The target is the ubiquinol-cytochrome c chaperone domain-containing protein.

Target sequence: MIFGLFKKKNNNRAIVDRQYATLTAAARTPAFYLDLGVPDTVMGRFEMLSVIMILYFRRTKSSGVSGQEIAQEIVDAFFQDIDHSIRELGIGDQGVPKRMKKFAGMFYGRLESYAAALDASDCAALAAALRRNIYPQVDDEAPEMEGLAGWMMETSDALAAQSEETIATGSLTLPLPI

Starting binder: MSIILKKILRSLMRRLYRYYRRAGRDDIEDLFNKQFNVFRDLVGSSGEPSDEDISDFVDIFMEILSE

Modelled complex:
């Protein structure tokens, strides 16, 4: 009984670490920045990681209890990385809560708009949402973002096609962009 | 509340509670009010939260206090 509980706890940790490493490595793929219009800036990297996380959370929302627990730990790891990034800017304990609240609002807003377009299978709406969020102050000169939107729709389908066992063991894969 | 939004809210509220305690604060009524405002800002961009949303928020708040 106790040995089995200890073994299950260690297995979940390894799964979380593997999933999060896969998700963050995917967000660093150079093609997103070189070919698909994501700015290679701190905010652009946040935007790209947010896209990856949104696709992951949409796949895992239908997971069983164990998959939901793992997804909660992934969101916690994501928020921890944001906390770390805020502190690397020199922002101390008194400023961090305000920045975390702002981050959560931004992330949720992106999740809502991208989810609406993905639910509708509307690539043009998705591209428009990406453009508004990633280039909020560049109206006429911003990239059209249809390449990234297409990749998101392809990846949503690819994740849906992977078995729950593949996802739950931390072996998930994402298509390469381009 | 959606499953994904509950995960986001849970993660955010856990972290804000940790900051609150690290600042030397332990006023549960004040914490509840501060976190309720965060919840309203997060979910209520165009209206008031539903009774179900409020119930979900209270459940998460109580869950975090018991951790």
């Amino acid at each position: 009984m106790i040995f089995g509980l200890f073994k299950k706890k260690n297995n979940n940790r390894a799964i979380v670490d593997r999933q999060y490493a896969t998700l963050t490595a995917a967000a660093r793929t150079p093609a997103f920045y070189l070919d698909l219009g994501v700015p290679d800036t701190v905010m652009g990297r946040f935007e790209m990681l947010s896209v990856i996380m949104i696709l992951y959370f949409r796949r895992t929302k239908s997971s069983g209890v164990s998959g939901q627990e793992i997804a909660q730990e992934i969101v916690d790891a994501f928020f921890q990385d944001i906390d770390h990034s805020i502190r690397e800017l020199g922002i101390g304990d008194q400023g961090v809560p305000k920045r975390m609240k702002k981050f959560a609002g931004m992330f949720y807003g992106r999740l809502e708009s991208y989810a609406a377009a993905l639910d509708a299978s509307d690539c043009a709406a998705l591209a428009a949402a990406l453009r508004r969020n990633i280039y909020p102050q560049v109206d006429d000169e911003a990239p059209e973002m249809e390449g990234l939107a297409g990749w998101m729709m392809e990846t949503s389908d690819a994740l849906a096609a992977q078995s729950e066992e593949t996802i739950a063991t931390g072996s998930l894969t994402l298509p390469l962009p381009i | 509340m959606s499953i994904i939004l509950k995960k986001i809210l849970r993660s955010l509220m856990r972290r804000l509670y940790r900051y609150y305690r690290r600042a030397g604060r332990d006023d549960i009524e004040d914490l509840f009010n501060k976190q309720f405002n965060v919840f309203r800002d997060l979910v209520g961009s165009s209206g008031e939260p539903s009774d179900e949303d409020i119930s979900d928020f209270v459940d998460i708040f109580m869950e975090i206090l018991s951790e």

All structures and effects below come from comparing computed models of the complex, and none is measured.

Would K7Q/L12Y hurt how the starting binder sticks to the target?

Prediction: Yes, it should hurt. On the binder's first helix, Q7 still hydrogen-bonds to the target's Q68 and Q72 but loses lysine's packing against Q68 and A71. Y12 reaches the backbone of the target's P97 while giving up leucine's contacts with F79 and A104. Either loss could matter. The starting design remains the reference, the best so far, on which each candidate is built.

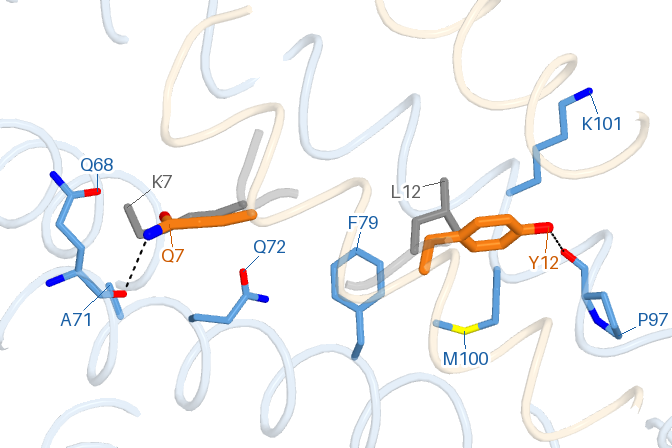
K7Q/L12Y near the target's Q68, Q72, F79 and P97, with old side chains gray, new ones orange and target residues blue. Dashes in these pictures mark polar contacts in a single prediction; some don't hold up in repeat predictions, and the text doesn't count them.

How's binding affected by L12Y/R15I?

Prediction: Negatively. Y12 keeps the target's F79 this time but again loses A104. I15 touches F79, giving up arginine's salt bridge to the target's D83 and its packing on Q80 and M100. Tyrosine features in both setbacks, suggesting that leucine suits this nonpolar patch better, though neither candidate isolates it.

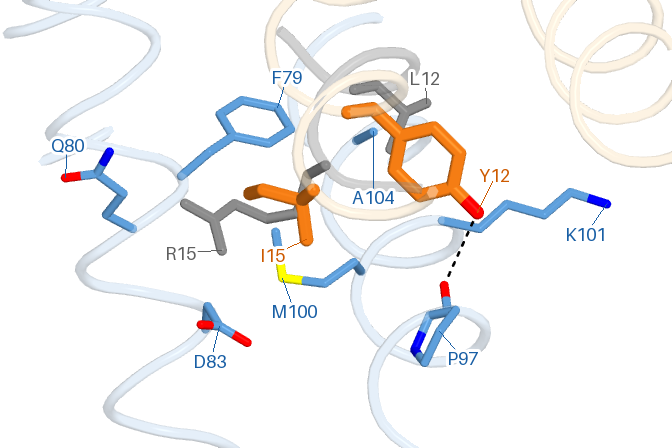
L12Y/R15I beside the target's F79, D83, M100 and A104.

Would the I8L/L16T variant hurt the binder's grip on the target?

Prediction: Yes, it would likely weaken it. L8 adds the target's F79 and Y108 to its contact with F107, but the shorter, polar T16 no longer reaches the target's P97 and K101. Lost packing at position 16 may outweigh any gain at 8.

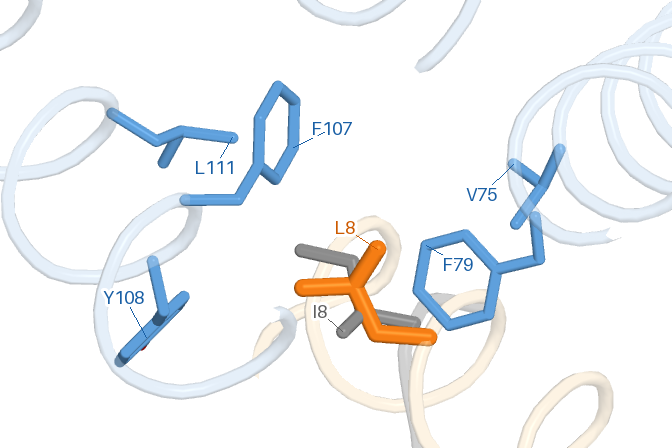
I8L beside the target's F79, F107 and Y108.

How does I8E/R10M alter the way the binder recognises the target?

Prediction: Recognition worsens sharply, and the complex cannot be modelled reliably. In the reference, I8 lies against the target's F107 and R10 hydrogen-bonds to its Q72. A charge in that aromatic patch is plausibly costly, and methionine cannot replace arginine's hydrogen bond.

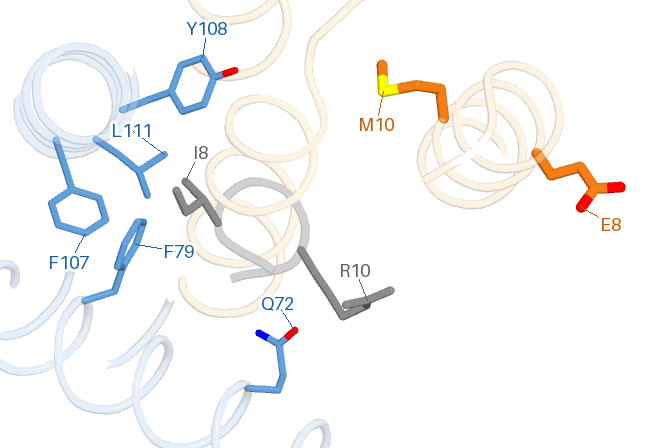
I8E/R10M laid onto the reference's pose, near the target's Q72 and F107.

How does I8F/Y19H change binding?

Prediction: It erodes binding. F8 spreads beyond the target's F107 to F57, V75 and F79. H19 preserves tyrosine's hydrogen bond to the target's D83 and its packing on V96 and P97, but loses M100. The contacts do not clearly explain the decline, and touching more residues evidently guarantees nothing.

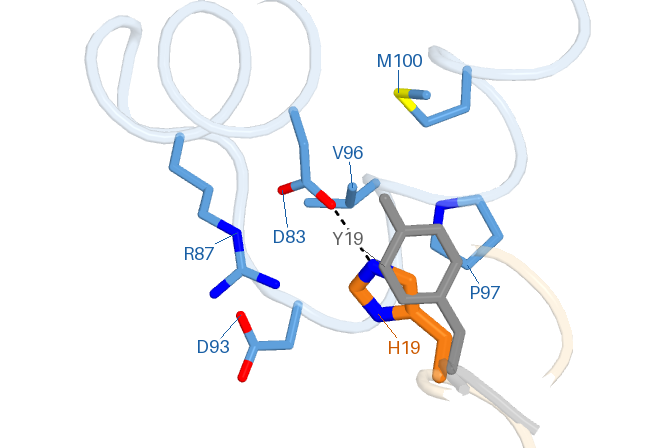
Y19H beside the target's D83, V96, P97 and M100.

Does the K7R/R10P variant bind more or less avidly than the reference?

Prediction: Far less avidly. R7 finds new hydrogen bonds to the target's T60, while P10 loses arginine's hold on the target's Q72. Proline also lacks the backbone NH that a helix relies on, so it may distort the binder's main contact helix.

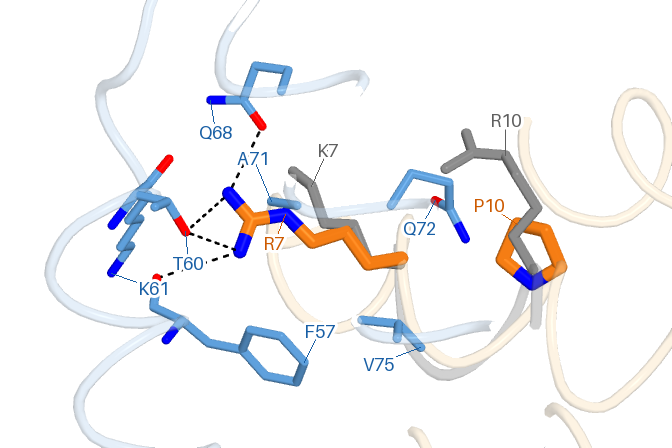
K7R/R10P near the target's T60, Q68 and Q72.

Would R14E/L16V hurt how this binder sticks to the target?

Prediction: Yes, it's expected to hurt badly. E14 removes the salt bridge to the target's D76 and puts a negative charge near that acid. V16, like threonine earlier, falls short of the target's P97 and K101. Neither new side chain makes a lasting contact, so both may contribute.

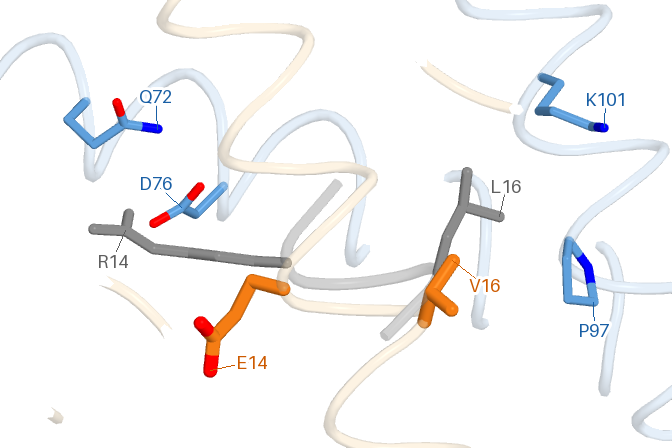
R14E/L16V near the target's D76, P97 and K101.

How's binding affected by L12F/Y19W?

Prediction: Very negatively. F12 retains leucine's target partners, F79, M100 and A104, and adds K101. W19 touches only the target's D93, losing tyrosine's hydrogen bond to D83 and its bed of V96, P97 and M100. That points toward position 19, although a ring at 12 may also fit poorly.

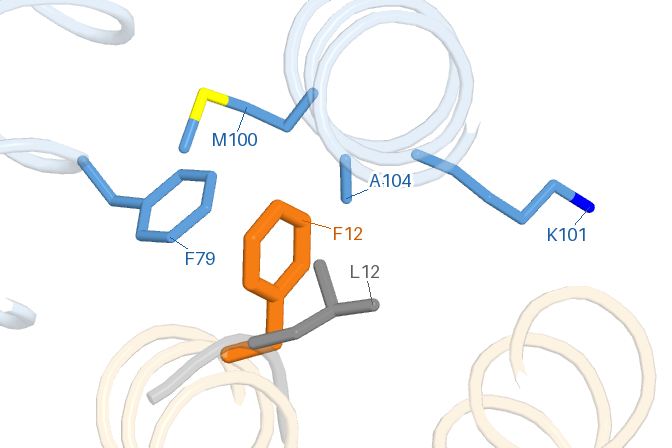
L12F beside the target's F79, M100, K101 and A104.

Would the S11E/L12V variant hurt the binder's grip on the target?

Prediction: Yes, it would weaken it greatly, leaving no trustworthy model of the complex. The reference's small S11 sits against the target's V75 and F79 and hydrogen-bonds to D76. Glutamate would probably crowd this spot and repel D76, while valine may underfill the space L12 occupies.

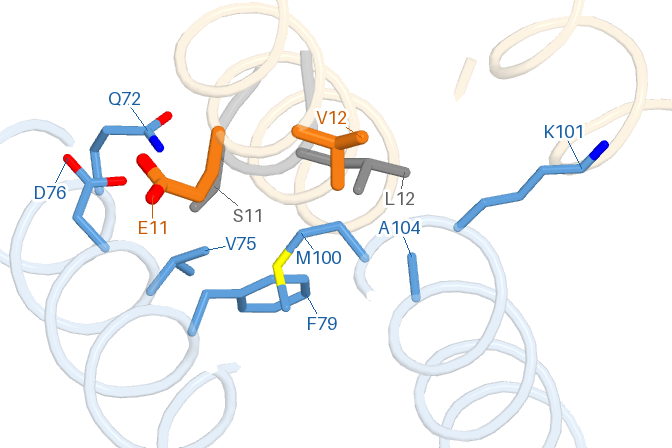
S11E/L12V with the target's V75, D76, F79 and M100.

How does I3N/S11I alter the way the binder recognises the target?

Prediction: Recognition worsens sharply, again without a dependable bound arrangement. The reference's I3 only grazes the target's K61 and Q68, making position 11 the likelier culprit. Isoleucine is uncharged, so bulk alone may be a problem there, beside the target's V75 and F79.

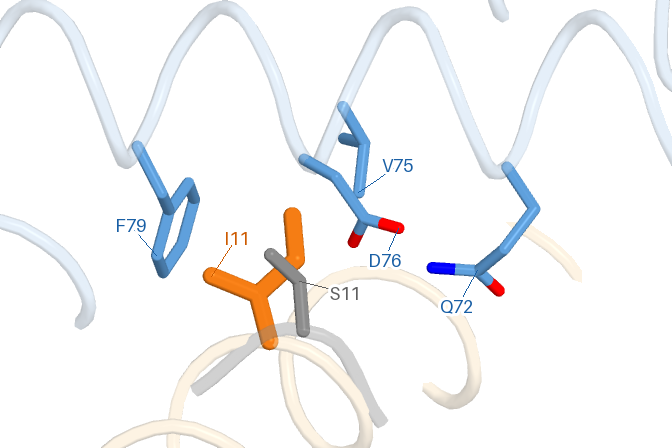
S11I laid onto the reference's pose, beside the target's V75, D76 and F79.

Briefly, how does L5W/I8T change binding?

Prediction: It erodes binding severely. W5 keeps leucine's contact with the target's Y108 and adds L111, while T8 touches the target's F79, F107 and Y108. The contacts alone do not explain the drop. Threonine may bury its hydroxyl unfavorably among those rings, or tryptophan may be too bulky.

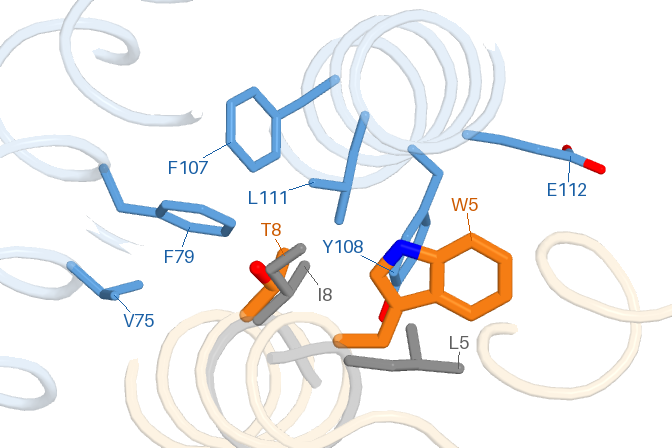
L5W/I8T near the target's F79, F107, Y108 and L111.

Does the S11A/R18K variant bind more or less avidly than the reference?

Prediction: More avidly. A11 gives up serine's hydrogen bond but nestles against the target's V75, D76 and F79. Small, nonpolar and helix-favoring, alanine plausibly suits a site where both larger replacements accompanied steep declines. R18 had no lasting contact, and K18 merely sits near the target's similarly charged R87, so alanine seems the likelier contributor. Both swaps carry forward into the new reference.

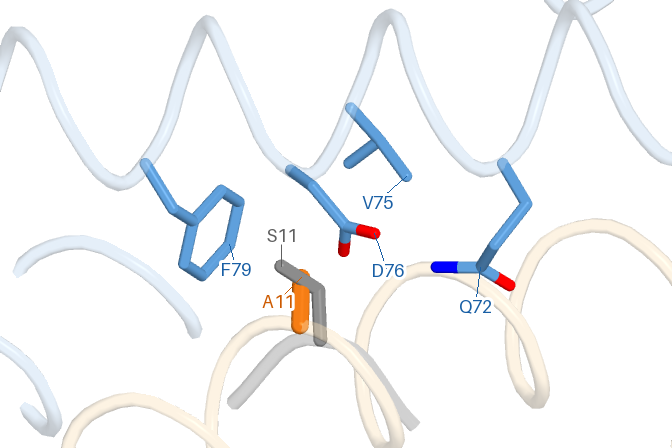
S11A beside the target's V75, D76 and F79.

Would I4T/R15I hurt how this binder sticks to the target?

Prediction: No, it should help, actually. T4 keeps the target's L111 but lets go of F57 and K61. I15 trades arginine's salt bridge to the target's D83 for packing on F79 and M100, still touching Q80, and the binder's K18 now pairs with D83. This division of labor may explain the gain. R15I accompanied a decline earlier, with Y12 present and without A11, K18 or T4, so its value may depend on its neighbors. Both swaps join the reference.

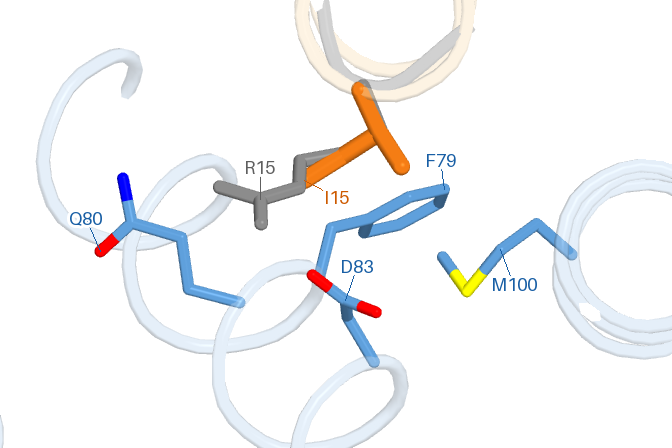
R15I beside the target's F79, Q80, D83 and M100.

How's binding affected by I3K/L5F?

Prediction: Negatively. I3 rests on the target's Q68 in the current reference, whereas K3 only brushes Q68 and the positively charged K61. F5 still meets the target's Y108, but L42, on the binder's second helix, loses that ring. The larger phenylalanine may disturb packing shared by the two helices.

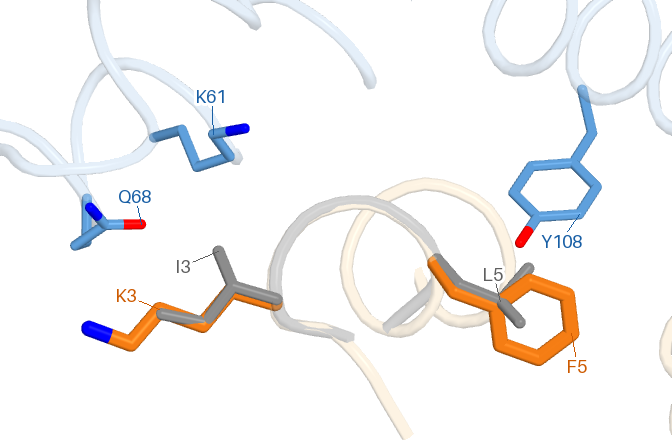
I3K/L5F near the target's K61, Q68 and Y108.

Would the L5K/K7Q variant hurt the binder's grip on the target?

Prediction: Yes, it would likely weaken it. K5 stays against the target's Y108 and gains a salt bridge to E112. Q7, as before, loses packing on the target's Q68 and A71. An exposed salt bridge may be too little to repay that loss, or the removal of a hydrophobic leucine. The reference stands.

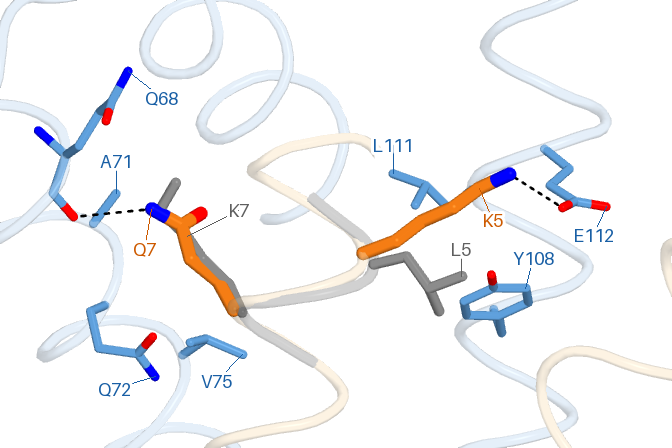
L5K/K7Q near the target's Q68, A71, Y108 and E112.

The best design overall carries I4T/S11A/R15I/R18K. It is predicted to bind far better than the starting binder, with a confidently modelled interface.

Final binder: MSITLKKILRALMRILYKYYRRAGRDDIEDLFNKQFNVFRDLVGSSGEPSDEDISDFVDIFMEILSE

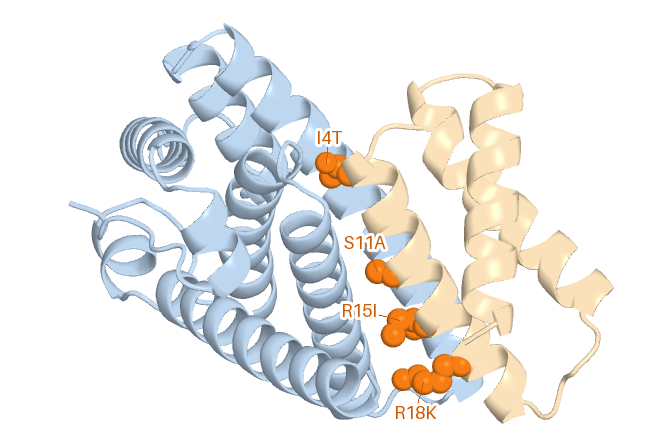
The final complex, with the target pale blue, the binder pale orange and the side chains that differ from the start as orange spheres.

The predictions favor an unbroken helix with a nonpolar face of moderately sized side chains, though paired swaps make each preference an inference. The binder's L5 and I8 cover the target's Y108 and F107, while L12 and I15 cover its F79 and M100. Position 11 appears to need something as small as alanine against the target's V75, D76 and F79, and position 16 needs leucine's reach to the target's P97 and K101. Threonine is accommodated at position 4, and the second helix adds V38 and L42 against the target's K101 and Y108.

Around that core, the models favor long polar side chains: the binder's K7 and R10 for the target's Q68 and Q72, and its R14, K18 and R22 for the target's acidic D76, D83 and D93. The binder's Y19 both packs on the target's V96 and P97 and hydrogen-bonds to D83 and R87. The predictions argue against acids at binder positions 8, 11 and 14, proline within the helix, bulk at 11, glutamine at 7, shorter side chains at 16, aromatic rings at 5, 8 and 12, and replacing the tyrosine at 19.